Side-chain recognition between a minibinder and cytidine deaminase

The target is cytidine deaminase from Gammaproteobacteria.

Target sequence: MSTLSSTDAQALLSAAEQVIQNAYEPYSHYPVGAAILLGDNSVVTGVNVENAAYPSGICAERVAIGNAVSQGKKDFKAIAVYSPKGDISPCGMCRQTISEFGPDITLVFKWQGEIRQLPISELLPFSFSNETMGKDN

Starting minibinder sequence: GYREEFRRLRAEGLYYLEEKGDKDEAAYIMNQIDALKRRFKAYYGDEYDDDESYFMYNMLQAIQYLYFYIYQ

Backbone model:
């Protein structure tokens, strides 16, 4: 398993946190930030952008990916996701989008007070983000 | 309550979409999640605590996921 050092994981999460106030979330009021660590060790960020027409919403991770690809950067080492309102992990649609760029991209997120890291290939689709990792419905 | 209803609808929507390949039924369930979302918003208005915001976010994510895979 290729994981980041604790310091690097914390720094990537902090980058995701630093953009949170830019999130557009008038419908859920649940801001999400994302940060991608690129192969050249630079970082690109994104925030969620909700839409009244629900399918037109764009998750933070997909915004960050679009930002990186628009700069010609496609070599992703890790992607962090953060919300100040609670635990969060990538959802199924974002998992699909991330997987396009490689099965071994490291996901970084806080869960139950701990920083968790795992490759995208090990994340359960949809059910992982809604299962007993936190606020289960 | 709202959370139990959402869990049931989400599970049914995923079942019809992924196990049965029944996109018409999955779309019907997606519309029921949307109706639940509208009822939740009508009751709570625009002011959510963190748990309510998380719940709303998850309903939006579920609708988006189902829509994406139904209409692909």
């Amino acid at each position: 398993m290729s994981t980041l050092s604790s310091t690097d994981a914390q720094a990537l999460l902090s980058a995701a946190e630093q953009v949170i106030q830019n999130a557009y979330e008038p419908y859920s009021h649940y801001p999400v930030g994302a940060a991608i660590l690129l192969g050249d060790n630079s970082v690109v960020t994104g925030v969620n952008v909700e839409n009244a027409a629900y399918p037109s919403g764009i998750c933070a991770e997909r915004v960050a990916i679009g930002n990186a690809v628009s700069q010609g950067k496609k070599d992703f080492k890790a992607i962090a996701v953060y919300s100040p309102k609670g635990d969060i992990s990538p959802c199924g649609m974002c998992r699909q989008t991330i997987s396009e760029f490689g099965p071994d991209i490291t996901l970084v997120f806080k869960w139950q007070g701990e920083i968790r890291q795992l490759p995208i290939s090990e994340l359960l689709p949809f059910s992982f983000s809604n299962e007993t990792m936190g606020k289960d419905n | 309550g709202y959370r139990e209803e959402f869990r049931r609808l989400r599970a049914e929507g995923l079942y019809y979409l992924e196990e049965k390949g029944d996109k018409d039924e999955a779309a019907y369930i997606m519309n029921q999640i949307d109706a639940l979302k509208r009822r939740f918003k009508a009751y709570y208005g625009d002011e959510y605590d963190d748990d309510e915001s998380y719940f709303m976010y998850n309903m939006l994510q579920a609708i988006q996921y189902l829509y994406f895979y139904i209409y692909q």

Every structure and ranking described here comes from computation, and none from measurement.

Variant 1. The binder mutation S53H lowers predicted affinity relative to the starting design. S53, on the binder's third helix, hydrogen-bonds to the backbone of target S28 and H29 and to target K85, while resting against target Y30. The histidine variant cannot be placed reliably on the target, so its contacts are unknown. A small hydroxyl probably fits among these polar partners in a way that an imidazole ring cannot.

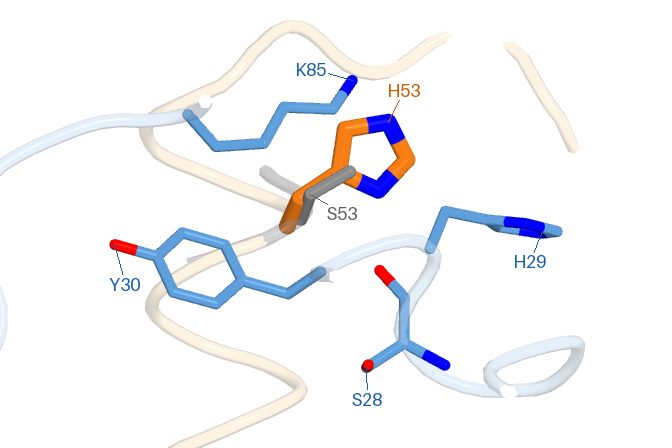
Binder S53H beside target S28, H29, Y30 and K85, with the old side chain in gray, the new one in orange and the target residues in blue. Throughout, dashed lines are the polar contacts of just the one model drawn; the text follows the consensus of the predictions, so the two can differ.

Variant 2. With L60A, the design is expected to be a weaker binder. The leucine, also on helix 3, only grazes target Y27, S28, E50 and Y54, yet shortening it leaves no dependable binding mode. It may fill space between these residues that a methyl group leaves empty. Light contact does not necessarily make a side chain dispensable.

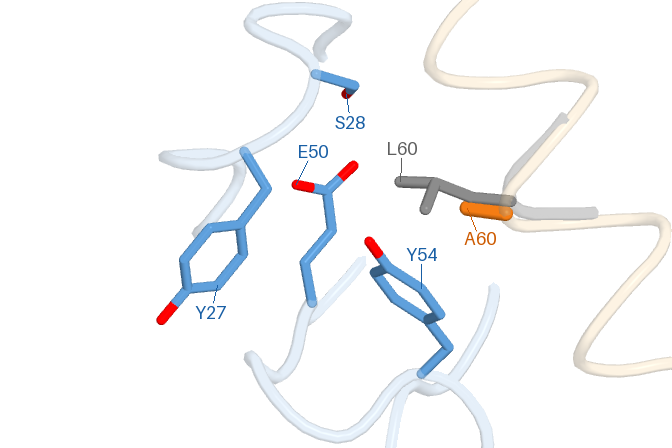
Binder L60A with target Y27, S28, E50 and Y54.

Variant 3. Y57Q is predicted to be harmful. Binder Y57 extends from helix 3 to lie against target Y30, V32 and I88, a largely hydrophobic patch formed by loops. With glutamine, the modelled complex becomes uncertain. A flexible, polar amide is plausibly a poor substitute for the broad ring that covers this patch.

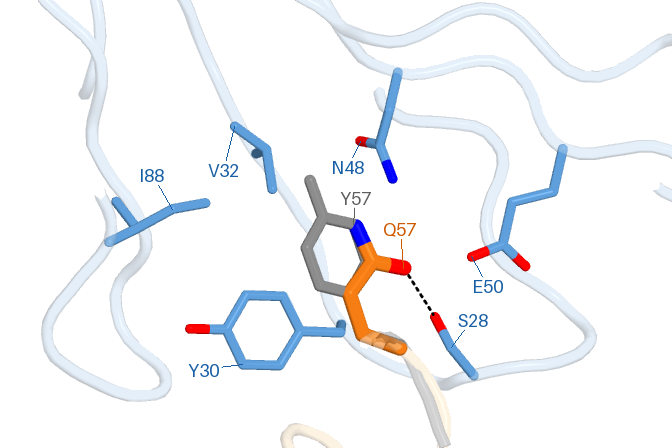
Binder Y57Q among target S28, Y30, V32, N48, E50 and I88.

Variant 4. R10M, on the binder's first helix, leaves predicted affinity about the same. The arginine has no lasting contact with the target, whereas methionine reaches target F128. However, the binder shifts, and its S53 loses the hydrogen bond to the backbone of target H29. The gain and the loss may offset each other, and the mutation is not kept.

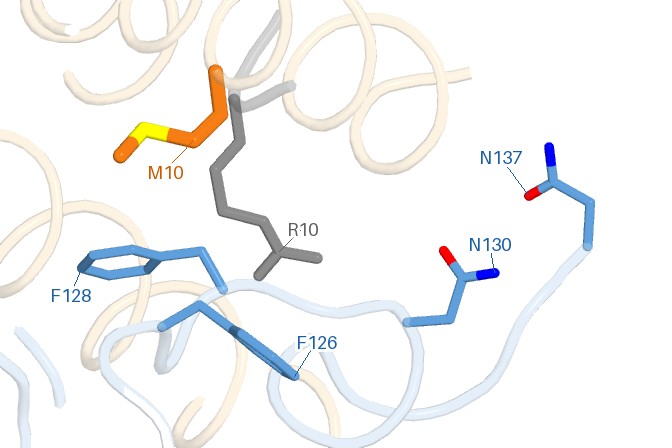
Binder R10M shown with target F126, F128, N130 and N137.

Variant 5. The double mutant R7Q/Y57M ranks lower than the starting design. Binder R7, on helix 1, merely brushes target D136, while binder Y57 covers target Y30, V32 and I88. Neither replacement can be positioned with confidence. Loss of the ring is the likelier cause, which would suggest that a flexible hydrophobic chain is not enough here, but the two mutations are not tested separately.

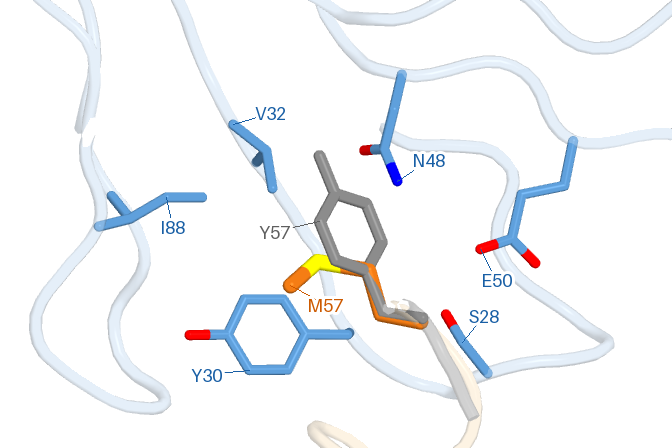
Binder Y57M with target S28, Y30, V32, N48, E50 and I88.

Variant 6. Predicted affinity is lower with D50H. The aspartate sits near the beginning of binder helix 3, against target K85, where its negative charge complements the lysine. The variant yields no trustworthy model of the complex. Histidine is bulkier and mostly neutral, so it presumably gives up that attraction.

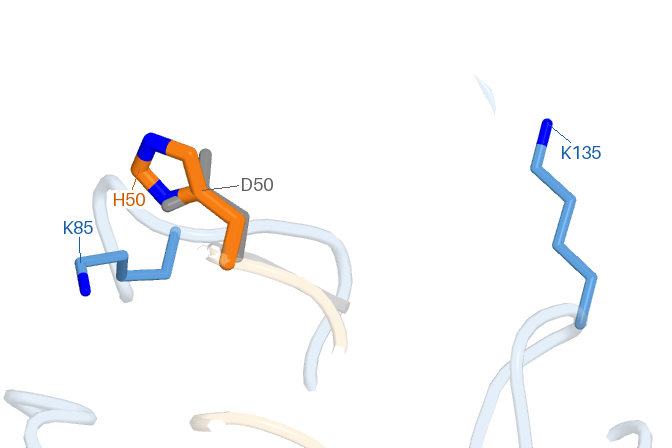
Binder D50H alongside target K85 and K135.

Variant 7. D46L/Y69N is expected to give a weaker binder. D46, in the binder loop before helix 3, makes a backbone hydrogen bond with target H29, and binder Y69, near the far end of that helix, has only glancing contact with target Q96. The variant's placement is unresolved. Leucine could disturb the loop, and asparagine is a poor helix former, so either mutation or both may be responsible.

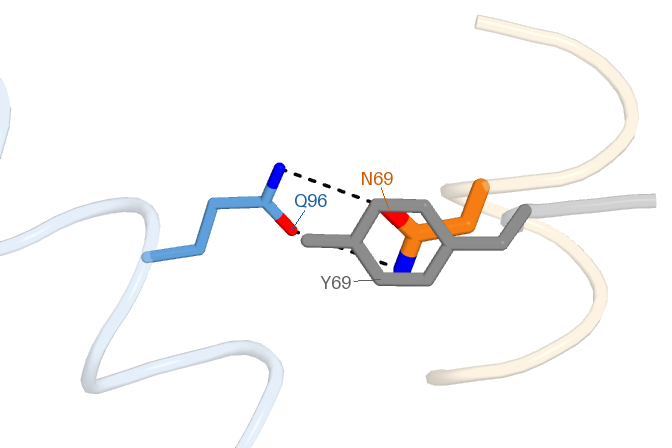
Binder Y69N with target Q96.

Variant 8. A62G is predicted to be harmless, though it brings no gain. Neither alanine nor glycine at this helix 3 position keeps in contact with the target. Glycine often loosens a helix, but no such cost is evident in the ranking. The starting design remains the running best.

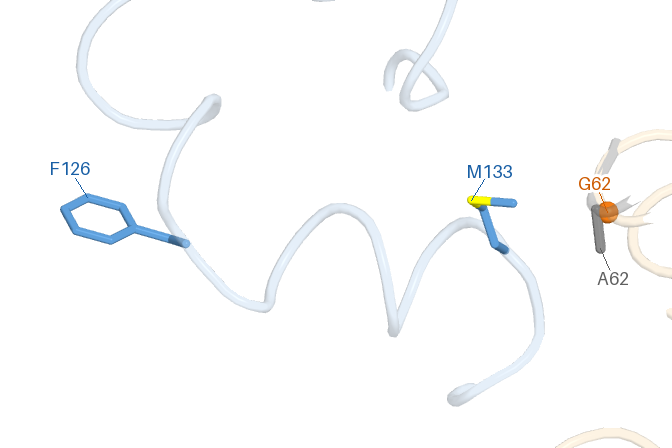
Binder A62G shown with target F126 and M133.

Variant 9. F55L raises predicted affinity and gives the new running best. This helix 3 position makes no persistent contact with the target as either phenylalanine or leucine, and binder S53 even loses its hydrogen bond to the backbone of target H29. The contacts therefore do not explain the gain. One possibility is that leucine suits the binder's own helix or internal packing better.

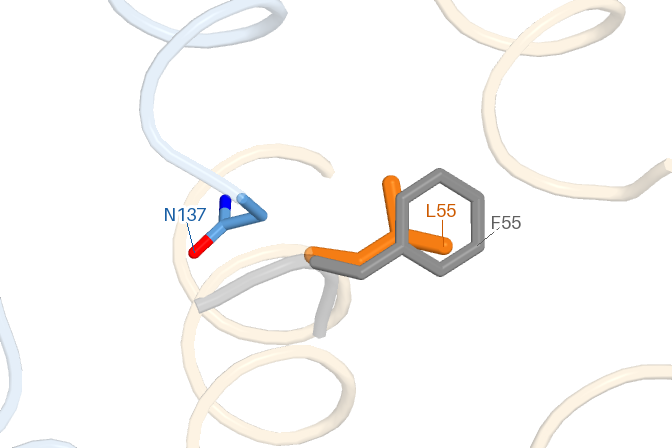
Binder F55L with target N137.

Variant 10. Added to the F55L design, D50E/Y67L is predicted to be harmful. In the running best, binder D50 lies against target K85 and forms a salt bridge with it, while binder Y67, at the other end of helix 3, rests on target P55. No reliable arrangement emerges for the variant. Glutamate keeps the charge but changes its reach, and leucine lacks the aromatic face that pairs well with proline. Either could account for the decline.

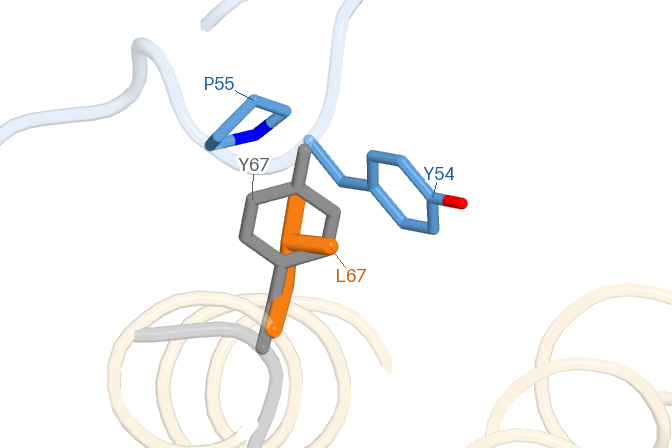
Binder Y67L beside target Y54 and P55.

Variant 11. L14M/Y57Q ranks far lower than the running best. Binder L14, on helix 1, contacts target F126, and binder Y57 still covers target Y30, V32 and I88. The model is too uncertain to assign new contacts. Since Y57Q alone lowers predicted affinity in variant 3, it probably contributes here. The larger drop cannot be assigned to L14M, because the background now also contains F55L.

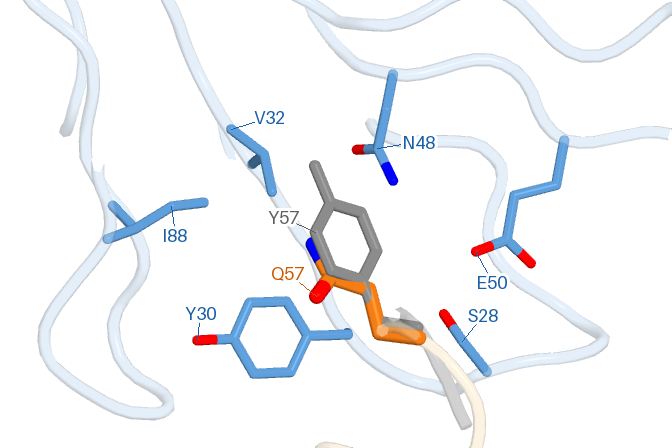
Binder Y57Q shown with target S28, Y30, V32, N48, E50 and I88.

Variant 12. With Y57I, the design is expected to bind more weakly. Isoleucine is hydrophobic, like the patch of target Y30, V32 and I88 that the tyrosine covers, yet it gives no convincing complex. Together with the glutamine and methionine variants, this suggests that the site needs tyrosine's size and flat shape. No other aromatic residue is tried, so the role of the hydroxyl remains open.

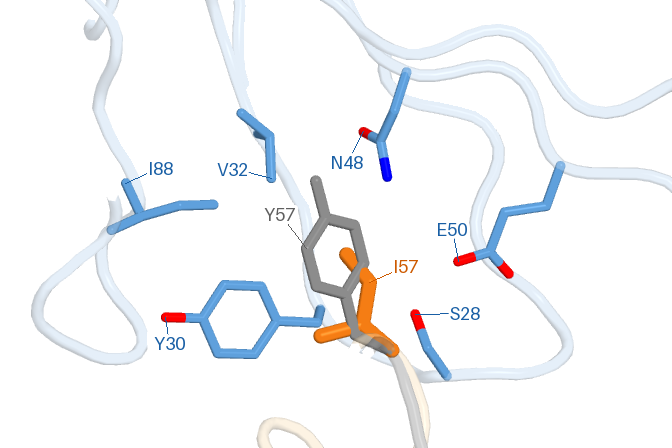
Binder Y57I among target S28, Y30, V32, N48, E50 and I88.

Variant 13. A11T ranks about level with the running best. The alanine, on binder helix 1, just reaches target N130, and threonine finds no regular partner. Binder D34, on helix 2, also stops resting against target Y54, which suggests that neither contact contributes much. The F55L design is carried forward unchanged.

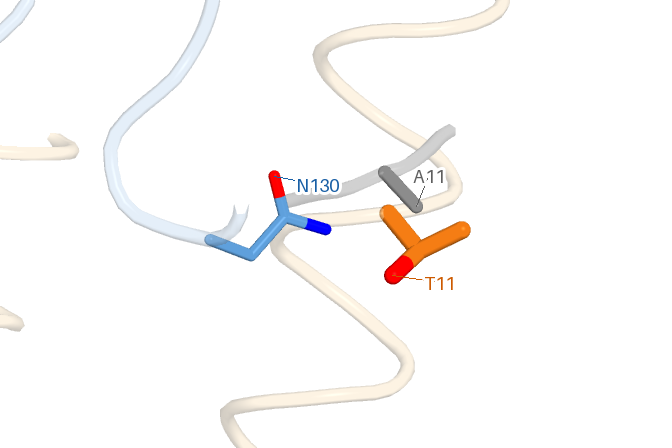
Binder A11T with target N130.

Variant 14. Predicted affinity is far higher with D51E/I63M, and both helix 3 mutations join the running best. Binder position 51 has no sustained target contact before or after, and position 63 lies against target Y54 with either side chain. Elsewhere, binder D34 loses its packing against target Y54, and binder D50 loses its salt bridge to target K85. These contacts offer no explanation for so large a gain. Glutamate favors a helix more than aspartate does and may steady the binder, but neither mutation is tested alone.

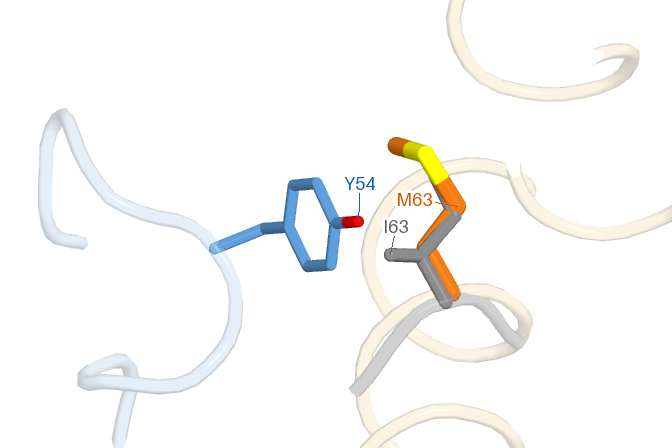
Binder I63M beside target Y54.

Variant 15. Y54A, a mutation of the binder's own Y54 on helix 3, is predicted to be helpful and is kept. Alanine preserves the contact that the tyrosine makes with target Y30, and binder D46 gains a backbone hydrogen bond with target H29. The large ring thus appears unnecessary here. Removing it may let the helix and the preceding loop settle more comfortably against the target.

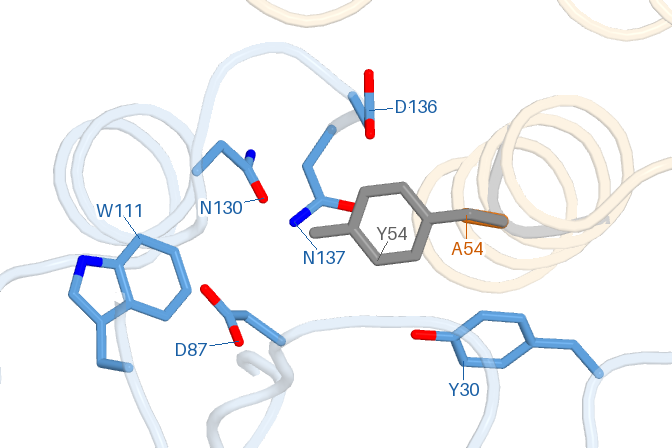
Binder Y54A with target Y30, D87, W111, N130, D136 and N137.

Variant 16. K37A/M63I is expected to make a stronger binder and becomes the running best. Binder K37, on helix 2, hydrogen-bonds to target Y54 in the starting design but by now has no stable contact, whereas alanine sits against that tyrosine. The restored binder I63 touches target P55 as well as Y54. Binder R38 gains contact with target Y54 and a hydrogen bond to the backbone of target A52, and binder K41 meets target Y27. In exchange, binder L14 leaves target S127, and hydrogen bonds are lost from binder S53 to target K85 and from binder Q64 to the backbone of target Y54. A smaller residue at 37 may let helix 2 approach more closely, although the credit belongs to the pair.

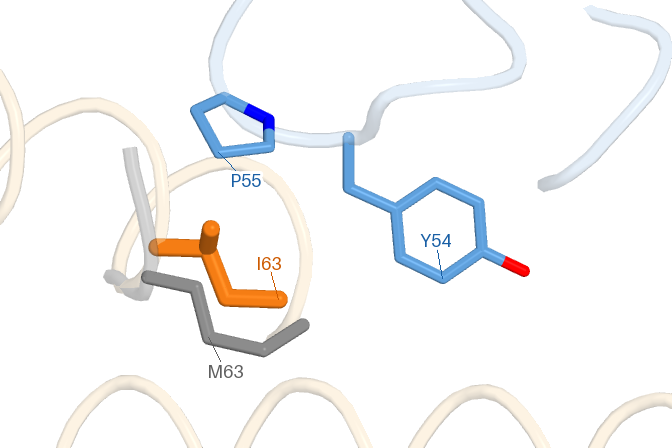
Binder M63I alongside target Y54 and P55.

The best design overall is variant 16, which ranks far higher than the start and has a confidently predicted interface. It carries K37A/D51E/Y54A/F55L, with position 63 back at its original isoleucine.

Final sequence: GYREEFRRLRAEGLYYLEEKGDKDEAAYIMNQIDALARRFKAYYGDEYDDEESALMYNMLQAIQYLYFYIYQ

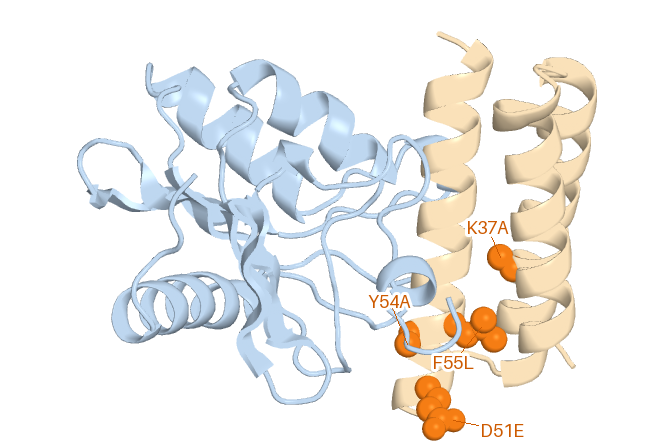
The whole final complex, with the target in pale blue, the binder in pale orange and the side chains that differ from the start as orange spheres.

The predictions favor an interface carried mainly by binder helix 3. Near its beginning, they favor aspartate at 50, which forms a salt bridge with target K85 in the final model, serine at 53 to hydrogen-bond to the backbone of target S28 and H29, and a small residue at 54 against target Y30. Farther along, they favor tyrosine at 57 over target Y30, V32 and I88, and leucine at 60 against target E50 and Y54. Binder I63, Q64, Y65, Y67 and F68 extend the interface across the target surface around P55 and M93, although none is tested alone.

Outside that helix, binder D46 and Y48 hold the target loop from Y27 to H29, while binder A37 and R38 meet target Y54. The predictions also favor leucine at binder position 55, which lacks a lasting target contact. Alanine at 37 and glutamate at 51 are supported only as members of pairs.

The changes to avoid, according to the predictions, are histidine at binder position 50 or 53, truncation of L60 and a nonaromatic residue at 57, along with the combinations D46L/Y69N and D50E/Y67L. Bulk is best judged site by site: binder positions 54 and 57 both touch target Y30, yet the predictions favor a methyl group at the first and a tyrosine ring at the second.